Student: What is the starting design, and how does it sit on its target?

The target is a bacterial protein of the nuclear transport factor 2 family: MTQAEGTQPLDELIEAVHWYFDALYEGDAELFAKVMHPRVRLFSATDEPMVELDLPTYMDIVRNRPSPASRNDPRHDRVLSIEVATPTTAHVRVQDAVLPKMFTDDLTFLRVDGQWKIVSKVWHYVLAEPGAPKV

The binder is a nanobody: EVQLVESGGGLVQAGGSLRLSCAASGFTVSEYIMTWYRQAPGKEREWVAAIFVGGSTVYADSVKGRFTISRDNSKNTVYLQMNSLKPEDTAVYYCNVYLRTRSRRYERYWGQGTQVTVSS

Backbone model:
Amino acid sequence: MTQAEGTQPLDELIEAVHWYFDALYEGDAELFAKVMHPRVRLFSATDEPMVELDLPTYMDIVRNRPSPASRNDPRHDRVLSIEVATPTTAHVRVQDAVLPKMFTDDLTFLRVDGQWKIVSKVWHYVLAEPGAPKV
Amino acid sequence: EVQLVESGGGLVQAGGSLRLSCAASGFTVSEYIMTWYRQAPGKEREWVAAIFVGGSTVYADSVKGRFTISRDNSKNTVYLQMNSLKPEDTAVYYCNVYLRTRSRRYERYWGQGTQVTVSS
Repeated sequence: MTQAEGTQPLDELIEAVHWYFDALYEGDAELFAKVMHPRVRLFSATDEPMVELDLPTYMDIVRNRPSPASRNDPRHDRVLSIEVATPTTAHVRVQDAVLPKMFTDDLTFLRVDGQWKIVSKVWHYVLAEPGAPKV
Repeated sequence: EVQLVESGGGLVQAGGSLRLSCAASGFTVSEYIMTWYRQAPGKEREWVAAIFVGGSTVYADSVKGRFTISRDNSKNTVYLQMNSLKPEDTAVYYCNVYLRTRSRRYERYWGQGTQVTVSS
């Protein structure tokens, strides 16, 4: 059987990535819940000890910090690459910011019930300015 | 003000080539995903090619090996080189960006399109 010709799945993935950017910038926990799978895991080894979060914990962090939008931060959203290797899996590398932290995020997506959802977010950050406090 | 202006379309014989241009203003093309779409009469719009910020590209299966997307950041312009054209490639071609201007949320912005007609 031929693979489905998939102009729509790429469009939907690109849209989901931009919802992710908007969710991050606005600090919008409800929008995050639309793009993140309920079983998502989030990891980073930039700090010690290594960060590991589930979705409820991440949403609490988002709700309890000033959003980039509330500070009128410039946006640093960039989609570095998208790879769609199979009908149900994709990898997306992006850059974004919650200043002073500048992130490179590796996002793994699954397509479940016709929707692209993030199931893994692994990131590294650098500080935008020398000596800025870690947040 | 955001503007996307496509050009380079025209009438061409099957097997021929065209290069489409998408001149952008109001934003920097190298900072966003830039995508070419096409729409044939009576058909839904379909994506053709995309170029990502890191420079990697993806293509629809129907155009792989024949079309190449590229950008020239000094001219803030994205190109679609179309080779080995077939009558099935006849469509209006659009470029597109996800961008925000007045809204704090990303939205799609489209050019007016350029007609490509491939005769057999």

Tutor: All the structures and effects we discuss are predictions, with no binding measurements behind them. Numbering runs sequentially along each chain and follows no antibody scheme.

The binder covers a helical face and a neighbouring strand. In CDR2, its V53 and G54 form backbone hydrogen bonds with target V79 and L80. In CDR1, E31 makes a salt bridge with target R78, and I33 meets target I14 and V79. CDR3 lays Y98 and Y106 along the helical face. The framework joins in, with Y37 hydrogen bonding to target D11 and W47 resting on target T7 and L10.

Student: One mutant has Y to T at position 98 and Y to V at position 106. Y98 lies on target I14, E15 and H18, while Y106 contacts target H18, F21 and R75 and hydrogen bonds to D22 and D77. Which binds more strongly, mutant or starting design?

Tutor: The starting design, by a wide predicted margin. The mutant has no reliable placement on the target. Losing two broad rings probably removes much of the packing, though this pair cannot show which matters more.

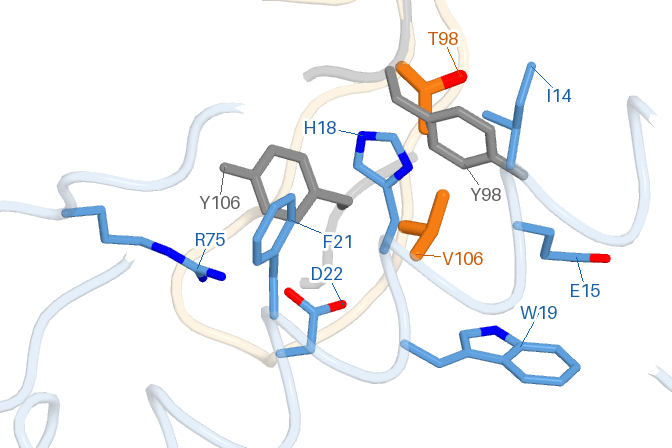
Y to T at position 98 and Y to V at position 106, overlaid on the starting pose near target I14, H18 and F21, with old side chains gray, new ones orange and target residues blue. Throughout, dashed lines are the polar contacts of just the one model drawn; the text follows the consensus of the predictions, so the two can differ.

Student: Does Y to R at position 106 alone, replacing that ring against target H18 and F21, make the binder less effective?

Tutor: Yes, it is predicted to be less effective. R106 keeps contact with target H18 and forms salt bridges with D22 and D77, but loses F21 and brings positive charge near R75. Binder R104 also loses its backbone hydrogen bond to target R75. The salt bridges apparently cannot make up for the aromatic fit.

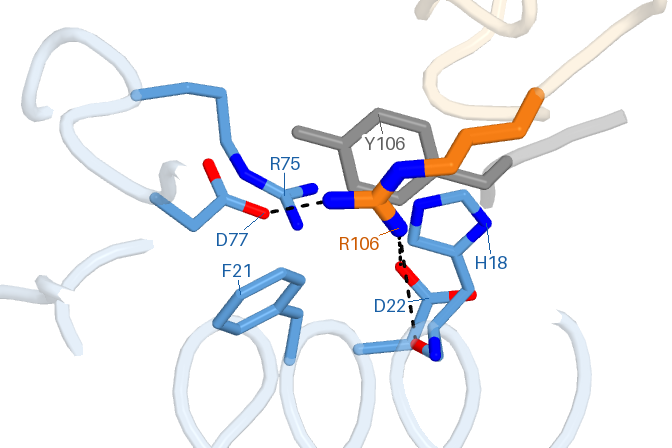
Y to R at position 106, beside target H18, F21, D22, R75 and D77.

Student: G54 bonds through its backbone to target L80. What does G to E at position 54 do to complex formation?

Tutor: It is predicted to be strongly disfavoured, and no dependable pose emerges. A long, charged side chain may be hard to accommodate beside the paired backbones, but there are no contacts to confirm that.

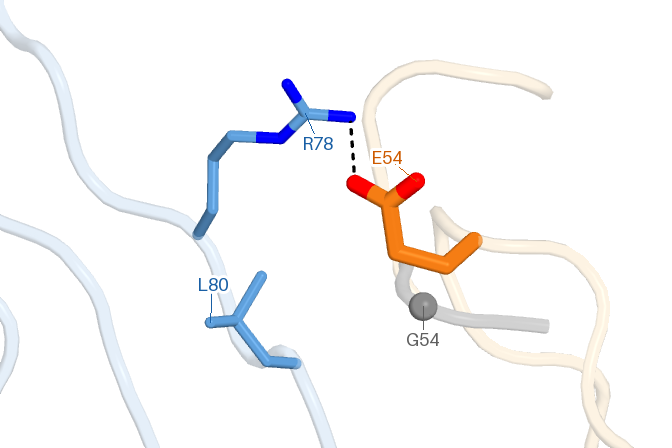
G to E at position 54, near target R78 and L80.

Student: What would you anticipate from G to F at position 54, at that same backbone bond, plus S to A at position 56, where the serine only grazes target L80 and S81?

Tutor: A steep predicted decline, with the binder's placement uncertain. The bulky ring might disturb the backbone pairing, although the alanine could contribute too.

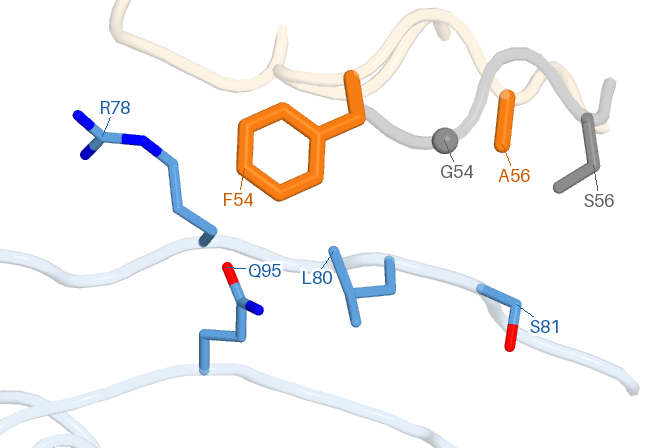
G to F at position 54 and S to A at position 56, near target R78, L80 and S81.

Student: Take G to L at position 54, again beside target L80, with R to Y at position 104. R104 has a salt bridge to target E26 and a backbone hydrogen bond to target R75. Is binding lost?

Tutor: No, predicted binding is roughly preserved. L54 keeps the backbone bond and adds packing against target L80, while Y104 holds on to R75 but gives up E26. A gain and a loss may cancel, or both may be minor. The starting design remains the best design so far.

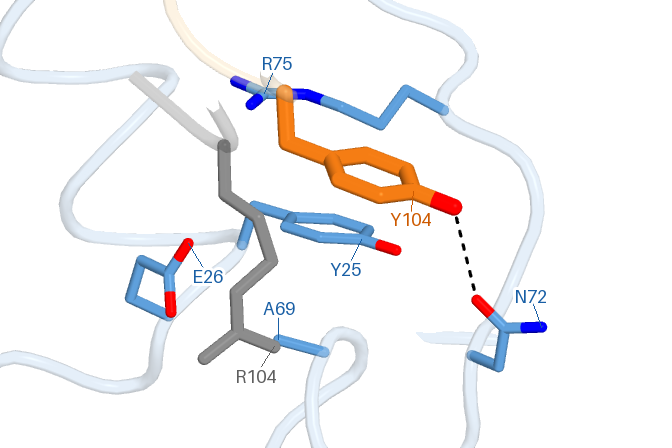
R to Y at position 104, near target Y25, E26 and R75.

Student: Is Y to L at position 98, where the ring covers target I14, E15 and H18, bad news for binding?

Tutor: Yes, very bad news in the prediction, which finds no convincing pose. Leucine is hydrophobic, but probably lacks the reach and flat surface to span those residues.

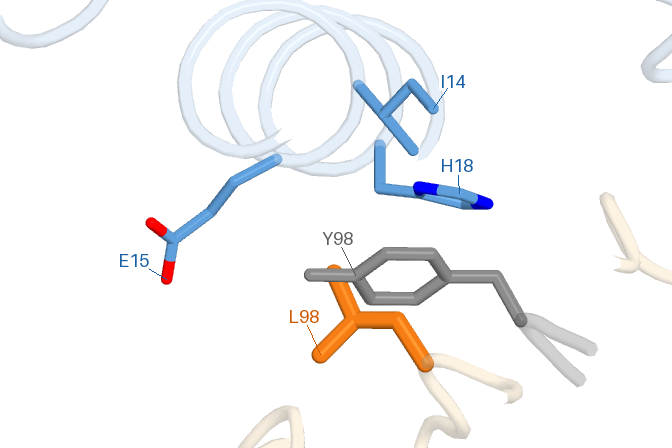
Y to L at position 98, facing target I14, E15 and H18.

Student: How does Y to T at position 98 alone, over the same patch, rank against the best design so far?

Tutor: The starting design is predicted to bind far more strongly, and the mutant has no settled pose. This mutation is therefore damaging even with Y106 intact. With the leucine result, it suggests the patch needs a large ring.

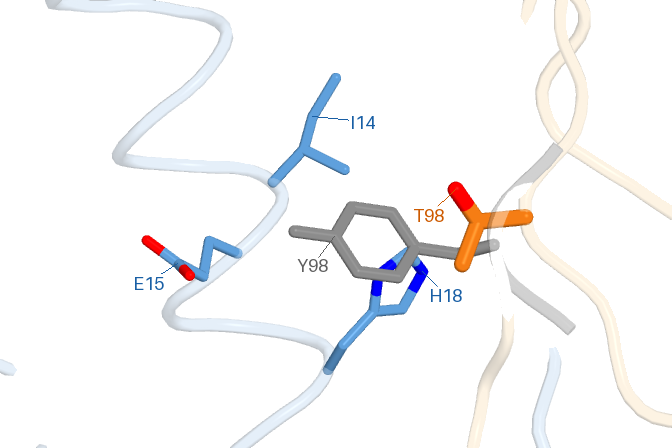
Y to T at position 98, facing target I14, E15 and H18.

Student: Now S to G at position 56, barely in reach of target L80 and S81, and Y to L at position 106, from its place among target H18, F21 and D77. Is the binder less effective?

Tutor: Yes, much less by prediction, with no trustworthy pose. I suspect the leucine, which lacks tyrosine's ring and hydroxyl, but glycine could also loosen CDR2.

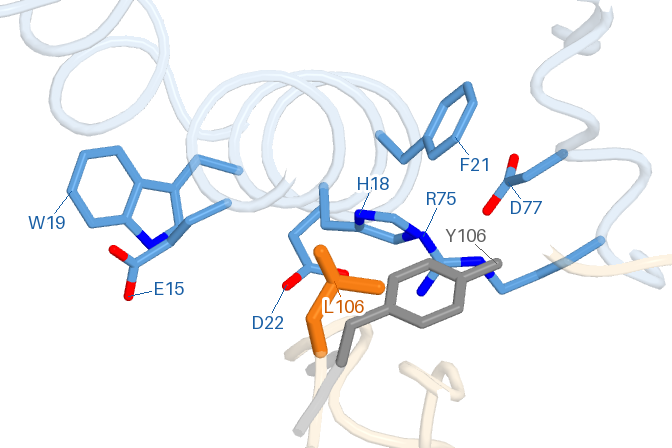
Y to L at position 106, overlaid on the starting pose near target H18, F21, D22 and D77.

Student: How does G to D at position 54, at the backbone bond to target L80, affect complex formation?

Tutor: It is predicted to be favoured, and this becomes the best design so far. D54 keeps the bond and adds packing against target L80. Leucine makes those contacts too, so they do not fully explain the gain, or why glutamate fares so differently. Aspartate's short polar side chain may suit the local turn.

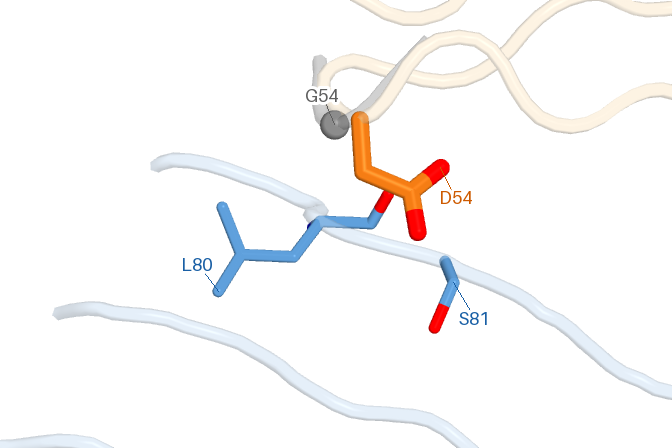
G to D at position 54, beside target L80 and S81.

Student: With D54 carried forward, R104 only brushes target R75, while R105 contacts target D22 and forms a salt bridge with D28. What do you expect from R to K at position 104 and R to S at position 105?

Tutor: Essentially no change in predicted binding, so neither is kept. K104 makes a backbone hydrogen bond to target R75. S105 loses the salt bridge and hardly reaches target D22, and binder Y106 loses its backbone bond to that residue. Those contacts may be dispensable, or offset by the new bond.

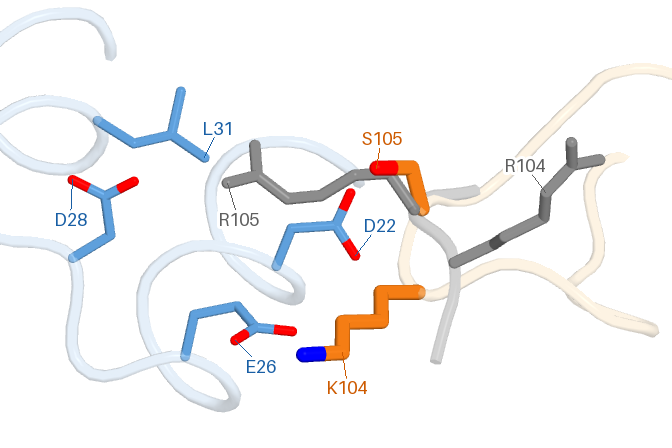
R to K at position 104 and R to S at position 105, near target D22, E26 and D28.

Student: I33 nestles against target I14 and V79. Is binding lost with I to W at position 33?

Tutor: Yes, predicted binding falls sharply, and the binder cannot be placed with confidence. Tryptophan is probably too large for this spot between helix and strand.

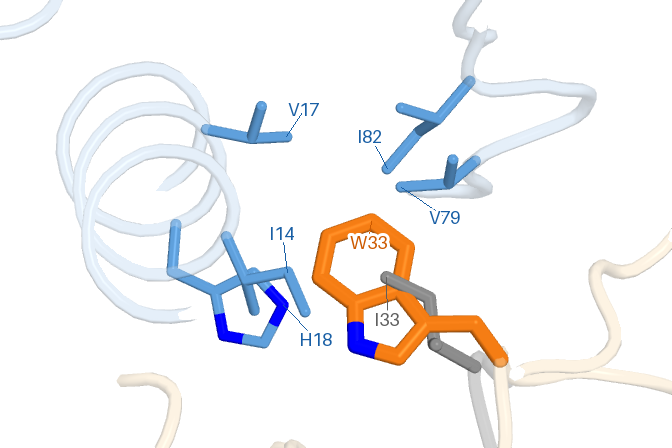
I to W at position 33, near target I14, H18, V79 and I82.

Student: Consider T to P at position 101, which has no consistent target contact, with R to A at position 104, which just brushes target R75. Is that bad news?

Tutor: No, the prediction is good news, and both mutations join the best design so far. P101 makes no steady contact either, but A104 forms the backbone hydrogen bond to target R75, and binder R105 gains packing and a salt bridge with target E26. Proline may stiffen the loop, or alanine may make room for R105; the pair does not separate these ideas.

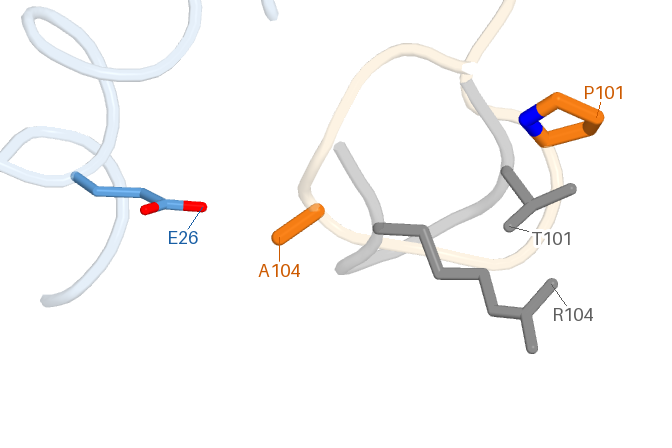
T to P at position 101 and R to A at position 104, with target E26.

Student: F52 rests on target S81 and I82. Which binds more strongly, F to N at position 52 or the best design so far?

Tutor: The best design so far is predicted to be far stronger, and the mutant lacks a credible pose. A small polar amide probably cannot replace the ring's hydrophobic cover over the strand.

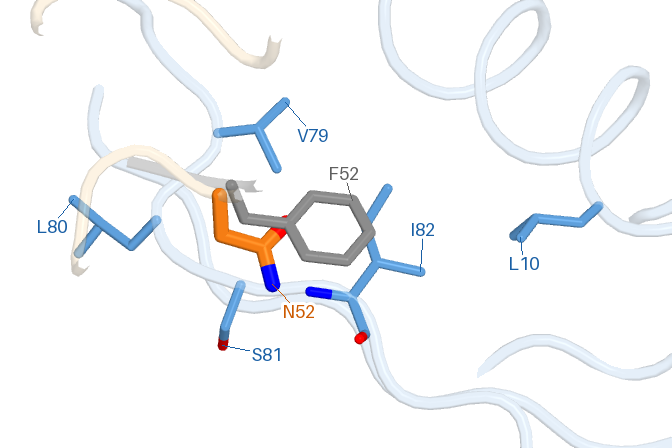
F to N at position 52, near target L10, S81 and I82.

Student: R100 presses against the like-charged target R75, to which A104 bonds through its backbone. Do R to Q at position 100 and A to H at position 104 make the binder less effective?

Tutor: No, it is predicted to be about equally effective, and neither is carried forward. Q100 removes the charge conflict but also most of the contact. H104 keeps the backbone bond and reaches target Y25, while binder Y106 regains contact with target R75. These small trades may balance out.

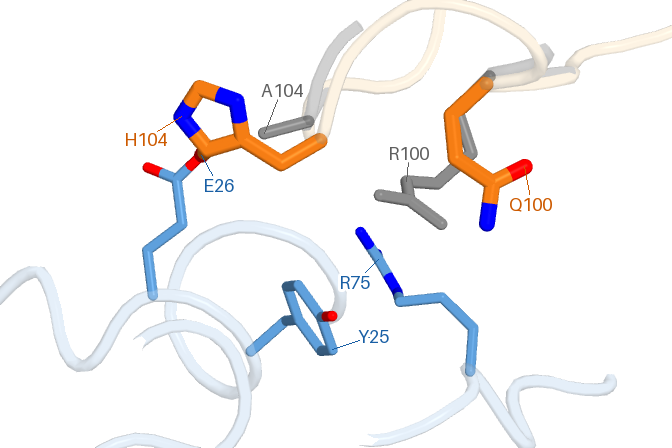
R to Q at position 100 and A to H at position 104, near target Y25, E26 and R75.

Student: D54 sits against target L80, and Y106 packs with target H18 and F21 and bonds to D22 and D77. What happens to complex formation with D to I at position 54 and Y to L at position 106?

Tutor: It is predicted to be heavily disfavoured, with no clear pose. Leucine at 106 again accompanies a large drop, which casts suspicion on it, but isoleucine's branching next to the backbone could also strain CDR2.

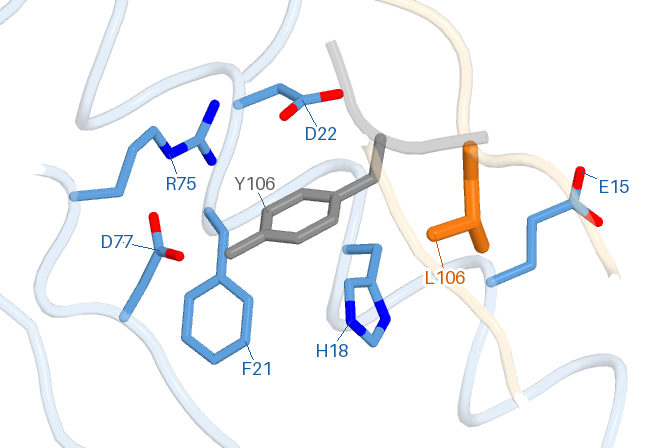
Y to L at position 106, near target H18, F21, D22 and D77.

Student: What would you anticipate from D to A at position 54 alone, where aspartate both bonds to and packs against target L80?

Tutor: A predicted decline. A54 keeps both interactions, and binder V58 even gains contact with target L10, so the contacts do not explain it. Aspartate seems to offer something more, perhaps support for the loop's shape.

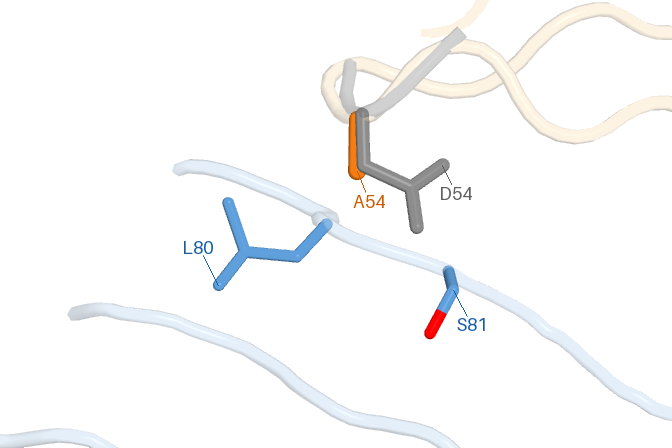
D to A at position 54, beside target L80 and S81.

Student: Is binding lost with I to V at position 33, where isoleucine meets target I14 and V79?

Tutor: No, binding is predicted to improve, and the mutation is kept. V33 retains both contacts, and binder V58 picks up target L10. Given the tryptophan result, space here looks tight, and one carbon fewer may let the surfaces settle together.

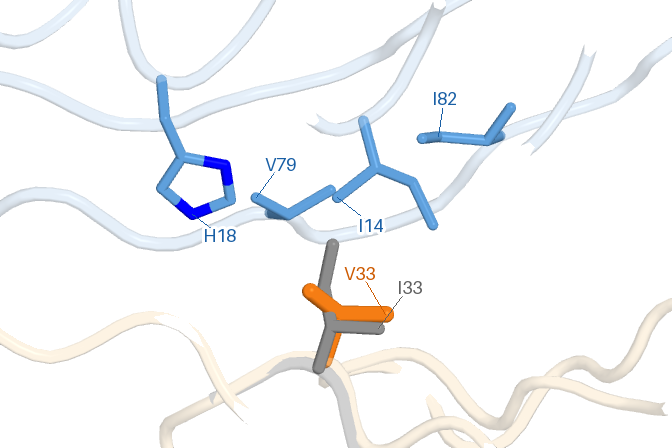
I to V at position 33, near target I14, H18, V79 and I82.

Student: Which design is best overall?

Tutor: The one combining I to V at position 33, G to D at position 54, T to P at position 101 and R to A at position 104. It ranks far above the start, with a confidently predicted interface.

Its sequence is: EVQLVESGGGLVQAGGSLRLSCAASGFTVSEYVMTWYRQAPGKEREWVAAIFVDGSTVYADSVKGRFTISRDNSKNTVYLQMNSLKPEDTAVYYCNVYLRPRSARYERYWGQGTQVTVSS

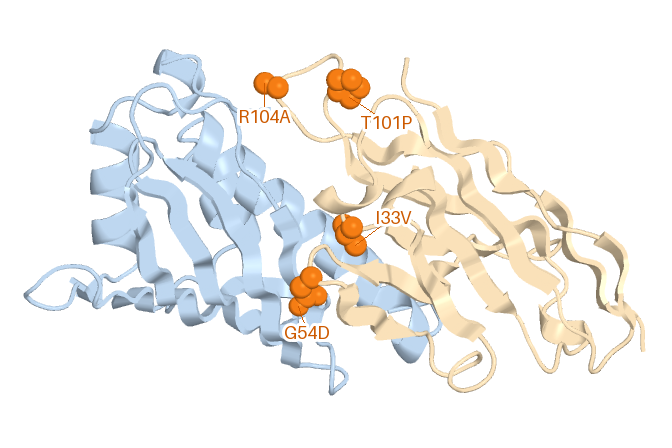
The whole final complex, with the target pale blue, the binder pale orange and side chains that differ from the start as orange spheres.

Student: So what does this target want from a binder?

Tutor: The predictions favour aromatic side chains at three binder positions: Y98 over target I14, E15 and H18, Y106 against target H18 and F21 with its bond to D77, and F52 on target S81 and I82. They favour a compact hydrophobic residue at 33 and backbone pairing with target V79 and L80, preferably with aspartate at 54.

Position 104 bonds through its backbone and accepts varied side chains, with alanine favoured in combination with P101. Binder E31, Y37, W47 and R108 also hold contacts, though no mutant tests them.

Avoid shrinking the rings at 52 and 98, bulk at 33, glutamate at 54, and trading Y106's ring for salt bridges.